Side-chain replacements in a minibinder against a DUF3558 protein

The target is a DUF3558 domain-containing protein from Streptosporangiales, possibly just one domain of it. Its site spans strands bearing aromatic, aliphatic and charged side chains, together with nearby helical residues and loops.

Target sequence: MRTPLLPVLLTAVLLATSACSSSPPPDNRPLGDVTAKPQECGLISRDAIARAIGLDDFLATGSRPGERFDRCIVRKLQSDEIGAELSITFDNPSSLSLDELEGTKQHDRGVDLPADLGPGFTAQFEGKDGLRTYAYAWTPDTRRRLSIWITPGAPGRDHRADAIEFVRQLRPILLAPSTK

Starting binder: QLKPKSKYYQIRADDMFRDYLASAEEQAKRNSDDDDDEDAGKFSDEETQKLYEKFYDWYSSDEDDDQ

Here is the predicted structure of the unmutated complex.
């Protein structure tokens, strides 16, 4: 006569095992002076670019040294990939009205820049190949606009913070009140 | 059921494409030996449309919802 025993020892070795999503290690290094030499596009520090995008080599196109700055577009070397890893653009005049800027902010759940950086916002959204982060900053009359795009940016960095830091350092250069 | 594109989605797309196009044209100009040609480093309307379609496919992953 055999009776089956029910051993109910739930050994809680669910070494569970957390299938962790592996995150990249944090990279909290400051961007440094974003206009320090050596520069790309006549203005933008090559070291700051490298840190923001996580690439030591890249192609930068746009403004030339000695010209008024209007753009610096950074792409991977020898890549057929679409898009830019980093884009810094200055528009004078801006093609966007205040209503369009505020509408874009609301649509993208934008976060205002820190108040001491003047009018502007940052936003992030997921794209096909990763996170996309941008900042718009403008003058109170909306005639001049600075745009920063980081796509996707260096692993482990806070890309919104990096976009803000580009704005913070470039605003006094590009969005200063008109003088003379 | 259909979600029309927001005009603000288009504003972002056009802003990025402008910069992408300027970069692509500059690269094409650097690769050209024909510096006196008015069209050196400028894409035709057909080429620009092809670039826009390629850019927009990359840009619009949220809209395509394929992932």
């Amino acid at each position: 006569m055999r009776t089956p025993l029910l051993p109910v020892l739930l050994t809680a070795v669910l070494l569970a095992t957390s299938a962790c999503s592996s995150s990249p290690p944090p990279d909290n290094r400051p961007l440094g002076d974003v206009t320090a030499k050596p520069q790309e596009c006549g203005l933008i520090s090559r070291d700051a670019i490298a840190r923001a995008i996580g690439l030591d080599d890249f192609l930068a196109t746009g403004s030339r040294p000695g010209e008024r700055f209007d753009r610096c577009i950074v792409r991977k070397l020898q890549s057929d990939e679409i898009g830019a890893e980093l884009s810094i653009t200055f528009d004078n005049p801006s093609s966007l009205s205040l209503d369009e800027l505020e509408g874009t902010k609301q649509h993208d759940r934008g976060v205002d820049l820190p108040a001491d950086l003047g009018p502007g916002f940052t936003a992030q959204f997921e794209g096909k190949d990763g996170l996309r982060t941008y900042a718009y900053a403008w003058t109170p009359d909306t005639r001049r606009r600075l745009s920063i795009w980081i796509t996707p940016g260096a692993p482990g960095r806070d890309h919104r913070a990096d976009a803000i830091e580009f704005v913070r350092q470039l605003r006094p250069i590009l969005l200063a009140p008109s003088t003379k | 059921q259909l979600k029309p594109k927001s005009k603000y989605y288009q504003i972002r797309a056009d802003d990025m494409f402008r910069d992408y196009l300027a970069s692509a044209e500059e690269q094409a100009k650097r690769n050209s030996d024909d510096d006196d040609d008015e069209d050196a480093g400028k894409f035709s309307d057909e080429e620009t449309q092809k670039l826009y379609e390629k850019f927009y496919d990359w840009y619009s992953s949220d809209e395509d919802d394929d992932q």

The 67-residue binder meets this site mainly through helix 1, with support from helix 2. All structures here are computer models, and every effect on binding is predicted by scoring them rather than measured. Each variant is made from the baseline, the best design so far. Residues belong to the binder unless marked as the target's.

1. What does R12Y, in helix 1, do to the starting design? Result: Predicted affinity falls. R12 forms a salt bridge with target D108 and lies against target F125, Y134 and W149. The tyrosine variant cannot be placed reliably, which suggests that an aromatic ring is a poor substitute for the long, charged side chain.

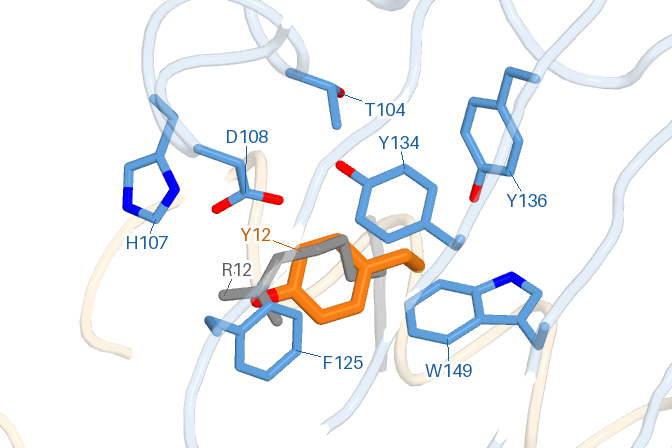
R12Y, with the old side chain gray, the new one orange, and target residues including D108, F125 and W149 blue. In every panel, a dashed line is a polar contact in that particular model; the text counts only contacts that most of the models share.

2. How does S61N, in the loop after helix 2, fare? Result: Predicted affinity is essentially unchanged, and S61 stays. Serine hydrogen-bonds to the backbone of target K128, whereas asparagine only grazes that loop, so the bond seems to contribute little.

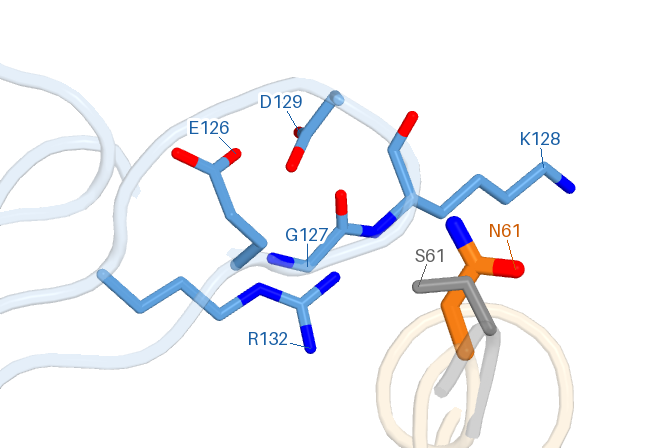
S61N beside target E126, G127 and K128.

3. What follows from Y20E, in helix 1? Result: The variant is predicted to bind more tightly and becomes the baseline. Tyrosine rests on target I82. Glutamate instead pairs with target R75 and accepts hydrogen bonds from the backbone of target G83 and A84, which probably suit a carboxylate better than a bulky ring.

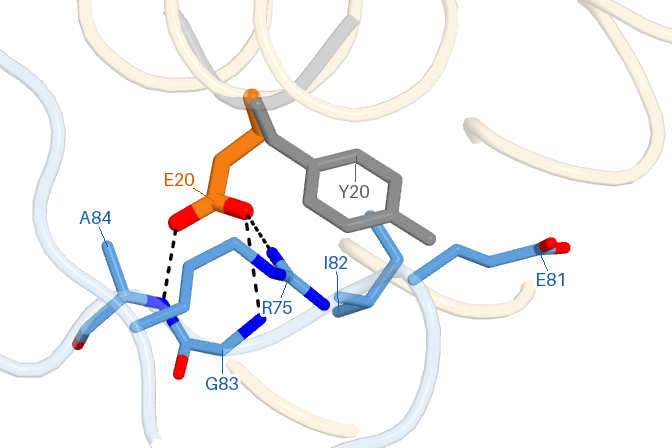
Y20E with target R75, I82, G83 and A84.

4. What about Y8P/K54V/D64P, spanning both helices and the tail? Result: The modelled interaction gets much weaker. No dependable pose remains. In the baseline, Y8 lies along target G103, T104 and H107, while K54 and D64 hardly reach the target. Proline at 8 removes that ring and may distort helix 1, although its effect is not isolated.

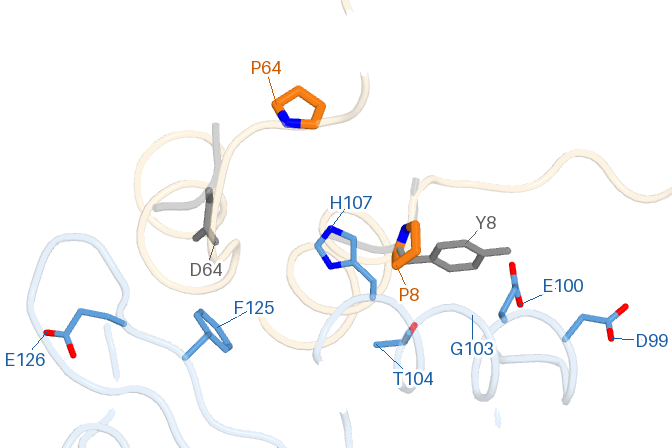
Y8P and D64P with target G103, T104, H107 and F125.

5. How does D19N/E26R/Y59R, across both helices, compare? Result: It is far inferior by the score. In the baseline, D19 hydrogen-bonds to target T89, E26 to the backbone of target G62, and Y59 leans on target F125 and W149. The variant's placement is uncertain, and either the charge shift or the missing ring could be responsible.

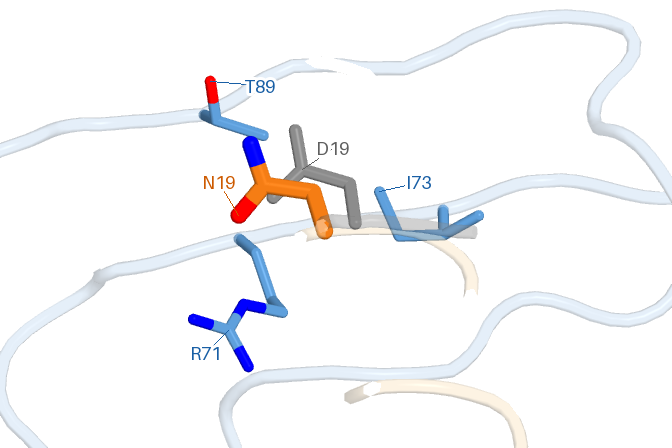
D19N near target R71, I73 and T89.

6. What is the effect of D62N, in the tail? Result: The modelled interaction holds about level, and D62 is kept. Neither side chain contacts the target consistently, so the charge here appears unimportant.

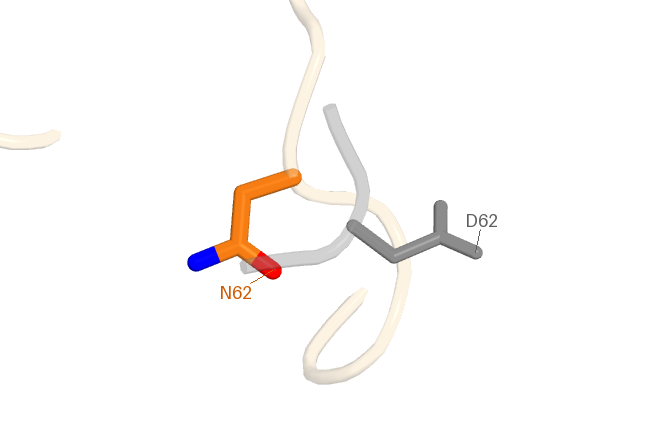
D62N, with no target residue near enough to draw.

7. What happens with M16Y/D19H/D64M, in helix 1 and the tail? Result: Predicted affinity rises, and all three replacements enter the baseline. Y16 keeps methionine's contact with target W149 and also reaches target S87. H19 stays against target T89, trading aspartate's hydrogen bond there for bonds to target R71 and D91. M64 has no lasting contact, so the helix replacements are the likelier contributors.

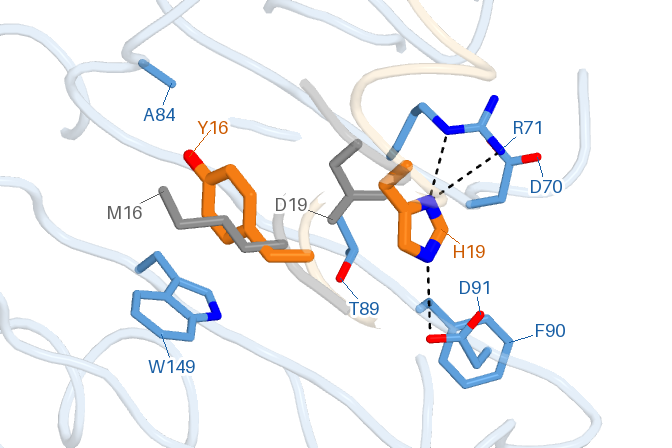
D19H and M16Y with target R71, T89, D91 and W149.

8. Where does A22L/E26A/F55Y, in both helices, leave the design? Result: It is predicted to bind far more weakly. A22 only brushes target R71, F55 sits against target I82, and none of the new side chains engages the target steadily. Losing the phenylalanine's nonpolar contact may matter, but the causes cannot be separated.

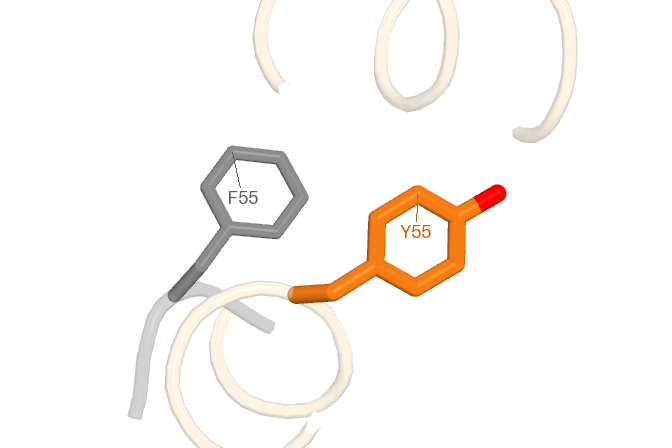
F55Y, with the old binder overlaid on the new pose and no target residue within drawing range.

9. What if H19D restores the original residue in helix 1? Result: Predicted affinity falls sharply. Histidine's link to target R71 and D91 is removed, and no reliable pose emerges. Repulsion from target D91 is plausible, but earlier baselines accommodate D19, so the penalty seems to depend on context, perhaps the neighboring Y16.

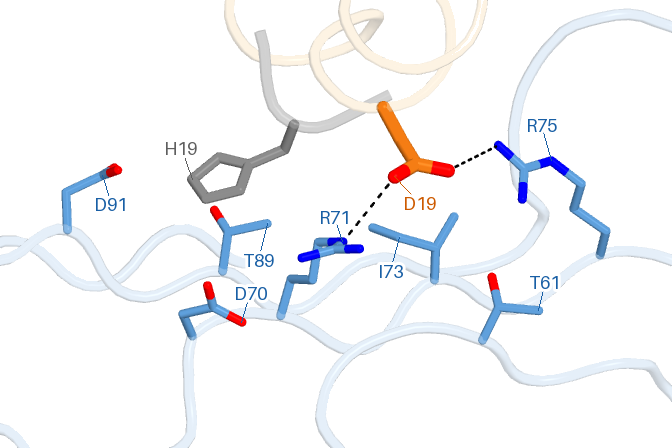
H19D among target R71, I73, T89 and D91.

10. How does I11V/Y16F/H19E, all in helix 1, fare? Result: The modelled interaction becomes much weaker. V11 keeps target L96 but loses target E100, and F16, lacking the hydroxyl, keeps target W149 but loses target S87. E19 puts a negative charge near target D91, histidine's former partner. Each change could contribute.

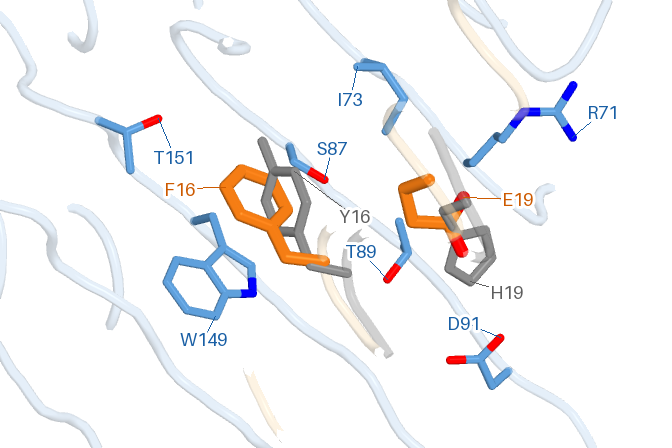
H19E and Y16F with target S87, T89, D91 and W149.

11. What comes of Y8H/E20T/Y59L, across both helices? Result: The variant is far inferior by the score. H8 and L59 lie against the same residues as the tyrosines, though position 59 loses its backbone hydrogen bond to target R132. Short, neutral T20 gives up the salt bridge to target R75 and scarcely reaches target I82, a plausible part of the cost.

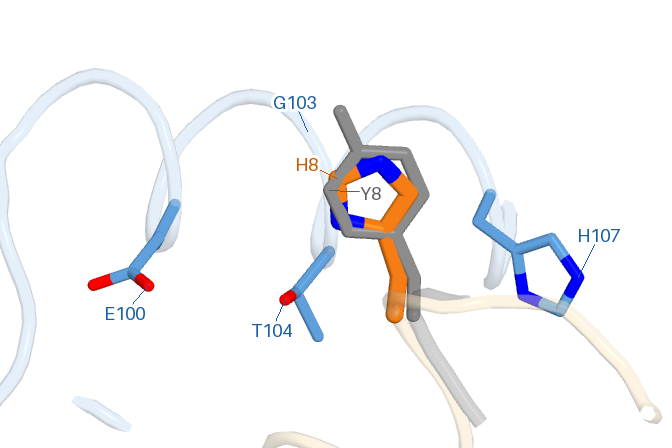
Y8H beside target G103, T104 and H107.

12. What does E26G, late in helix 1, do? Result: Predicted affinity falls steeply. E26 has no persistent target contact in this baseline, nor does glycine, although H19 loses its hydrogen bond to target R71. Glycine's flexibility may loosen the helix that positions H19.

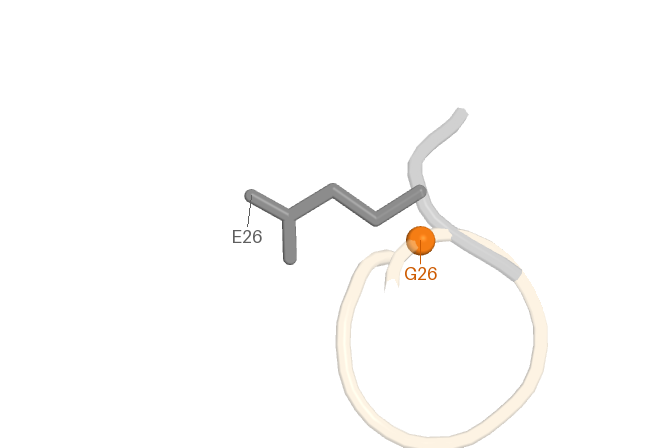
E26G, with the old binder superimposed on the new pose and no target residue close enough to show.

13. How does H19N/E20H/E26D, along helix 1, compare? Result: It is predicted to bind more weakly. N19 still touches target T89 but lacks the bonds to target R71 and D91. H20 exchanges the salt bridge with target R75 for contacts with target I73, A84 and S87, while D26 pairs with target R71. The gains apparently do not cover the losses.

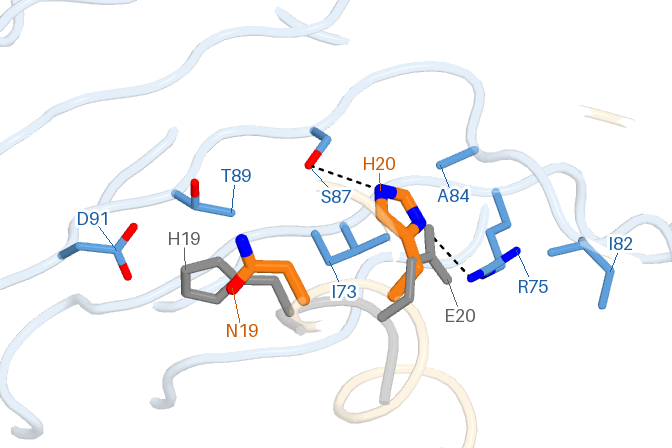
H19N and E20H with target I73, R75, S87 and D91.

14. What is the effect of E26P, in helix 1? Result: The modelled interaction gets far weaker. Contacts do not explain this, since neither residue holds onto the target. Proline, like glycine, is unfavorable within a helix, so both results point to a structural role for position 26.

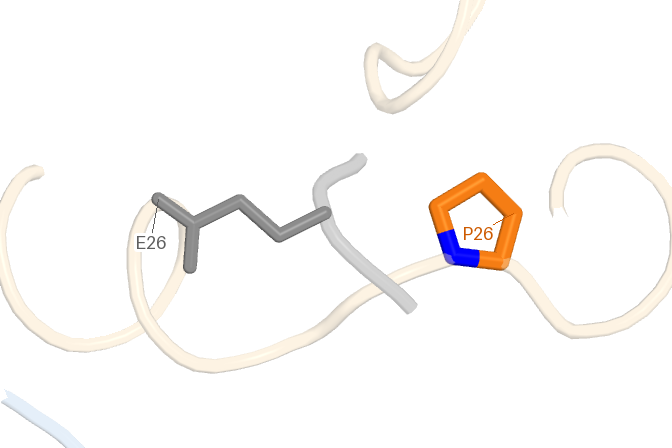
E26P, with the old binder laid over the new pose and no target residue near enough to draw.

15. What happens with E20I/Q27I/E63V, in helix 1 and the tail? Result: It is superior by the score and becomes the baseline. I20 trades the salt bridge with target R75 for nonpolar contact with target I82. I27 keeps glutamine's contact with target T61 and adds target L59 and R75, while position 63 stays unengaged. Better hydrophobic packing is a likely explanation.

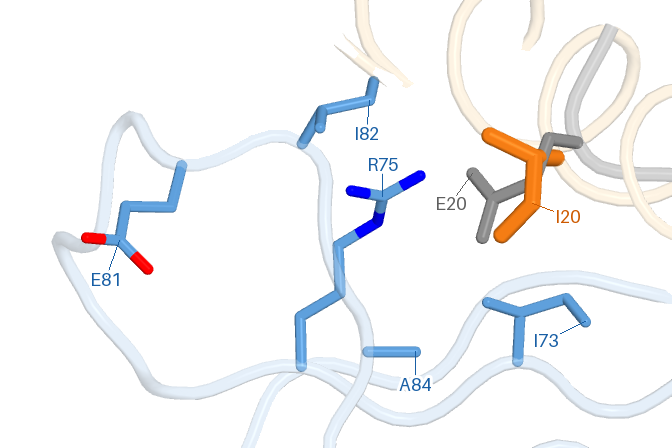
E20I near target I73, R75 and I82.

16. What about Y16A/E26D/D57K, in both helices? Result: Predicted affinity falls a long way. Alanine loses tyrosine's contacts with target S87 and W149. E26, which in this baseline meets target T61 and G62, gives way to a shorter acid that only skims the latter. K57 forfeits aspartate's salt bridge with target K128. Any of these losses could matter.

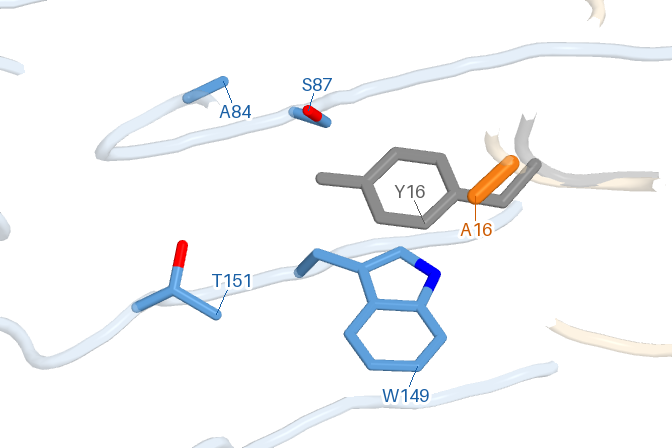
Y16A with target A84, S87, W149 and T151.

17. What if I20E returns glutamate to that helix 1 position? Result: The modelled interaction gets weaker, so I20 stays. Glutamate regains the salt bridge with target R75 but leaves target I82. Since tyrosine also touches that residue yet trails glutamate in variant 3, a compact aliphatic shape may be what counts, though the backgrounds differ.

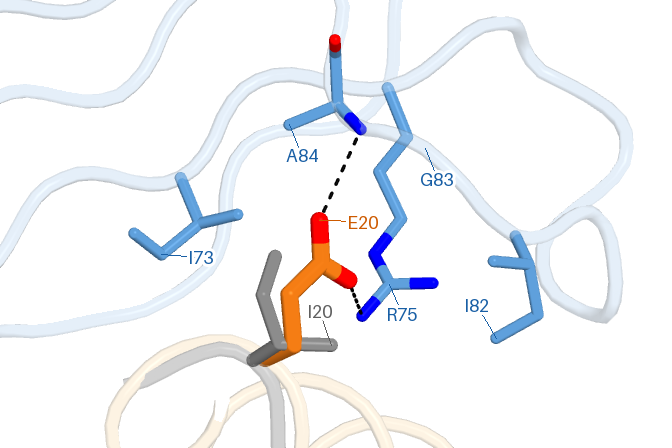
I20E beside target R75, I82 and A84.

The best design overall is variant 15, which carries M16Y/D19H/Y20I/Q27I/E63V/D64M relative to the start. It is predicted to bind far more tightly than the starting binder, and its interface is modelled with confidence.

Final binder: QLKPKSKYYQIRADDYFRHILASAEEIAKRNSDDDDDEDAGKFSDEETQKLYEKFYDWYSSDVMDDQ

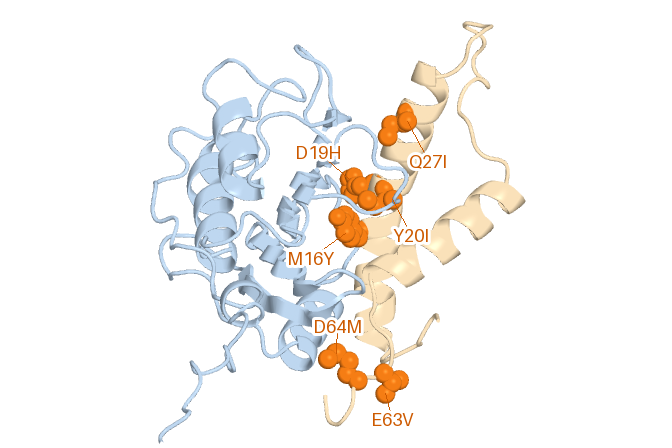
The final complex, with the target pale blue, the binder pale orange and side chains that differ from the start as orange spheres.

For this target, the predictions favor an intact helix 1 that matches both polar and nonpolar patches. Single replacements support arginine at 12, beside target D108 and its aromatic neighbors; histidine at 19, between target R71 and D91; and isoleucine at 20, against target I82. They also support a helix-compatible residue such as glutamate at 26.

Evidence from combined replacements is less direct. It favors tyrosine at 8 along the target's helix, tyrosine at 16 by target S87 and W149, and isoleucine at 27 near target L59. On helix 2, the model places aromatic F55 and W58 against target I82, Y59 against target F125 and W149, and acidic D57 beside target K128, though none is tested alone.

The predictions disfavor tyrosine at 12, an acid at 19 once position 16 is aromatic, and glycine or proline at 26, even when that position makes no lasting contact with the target.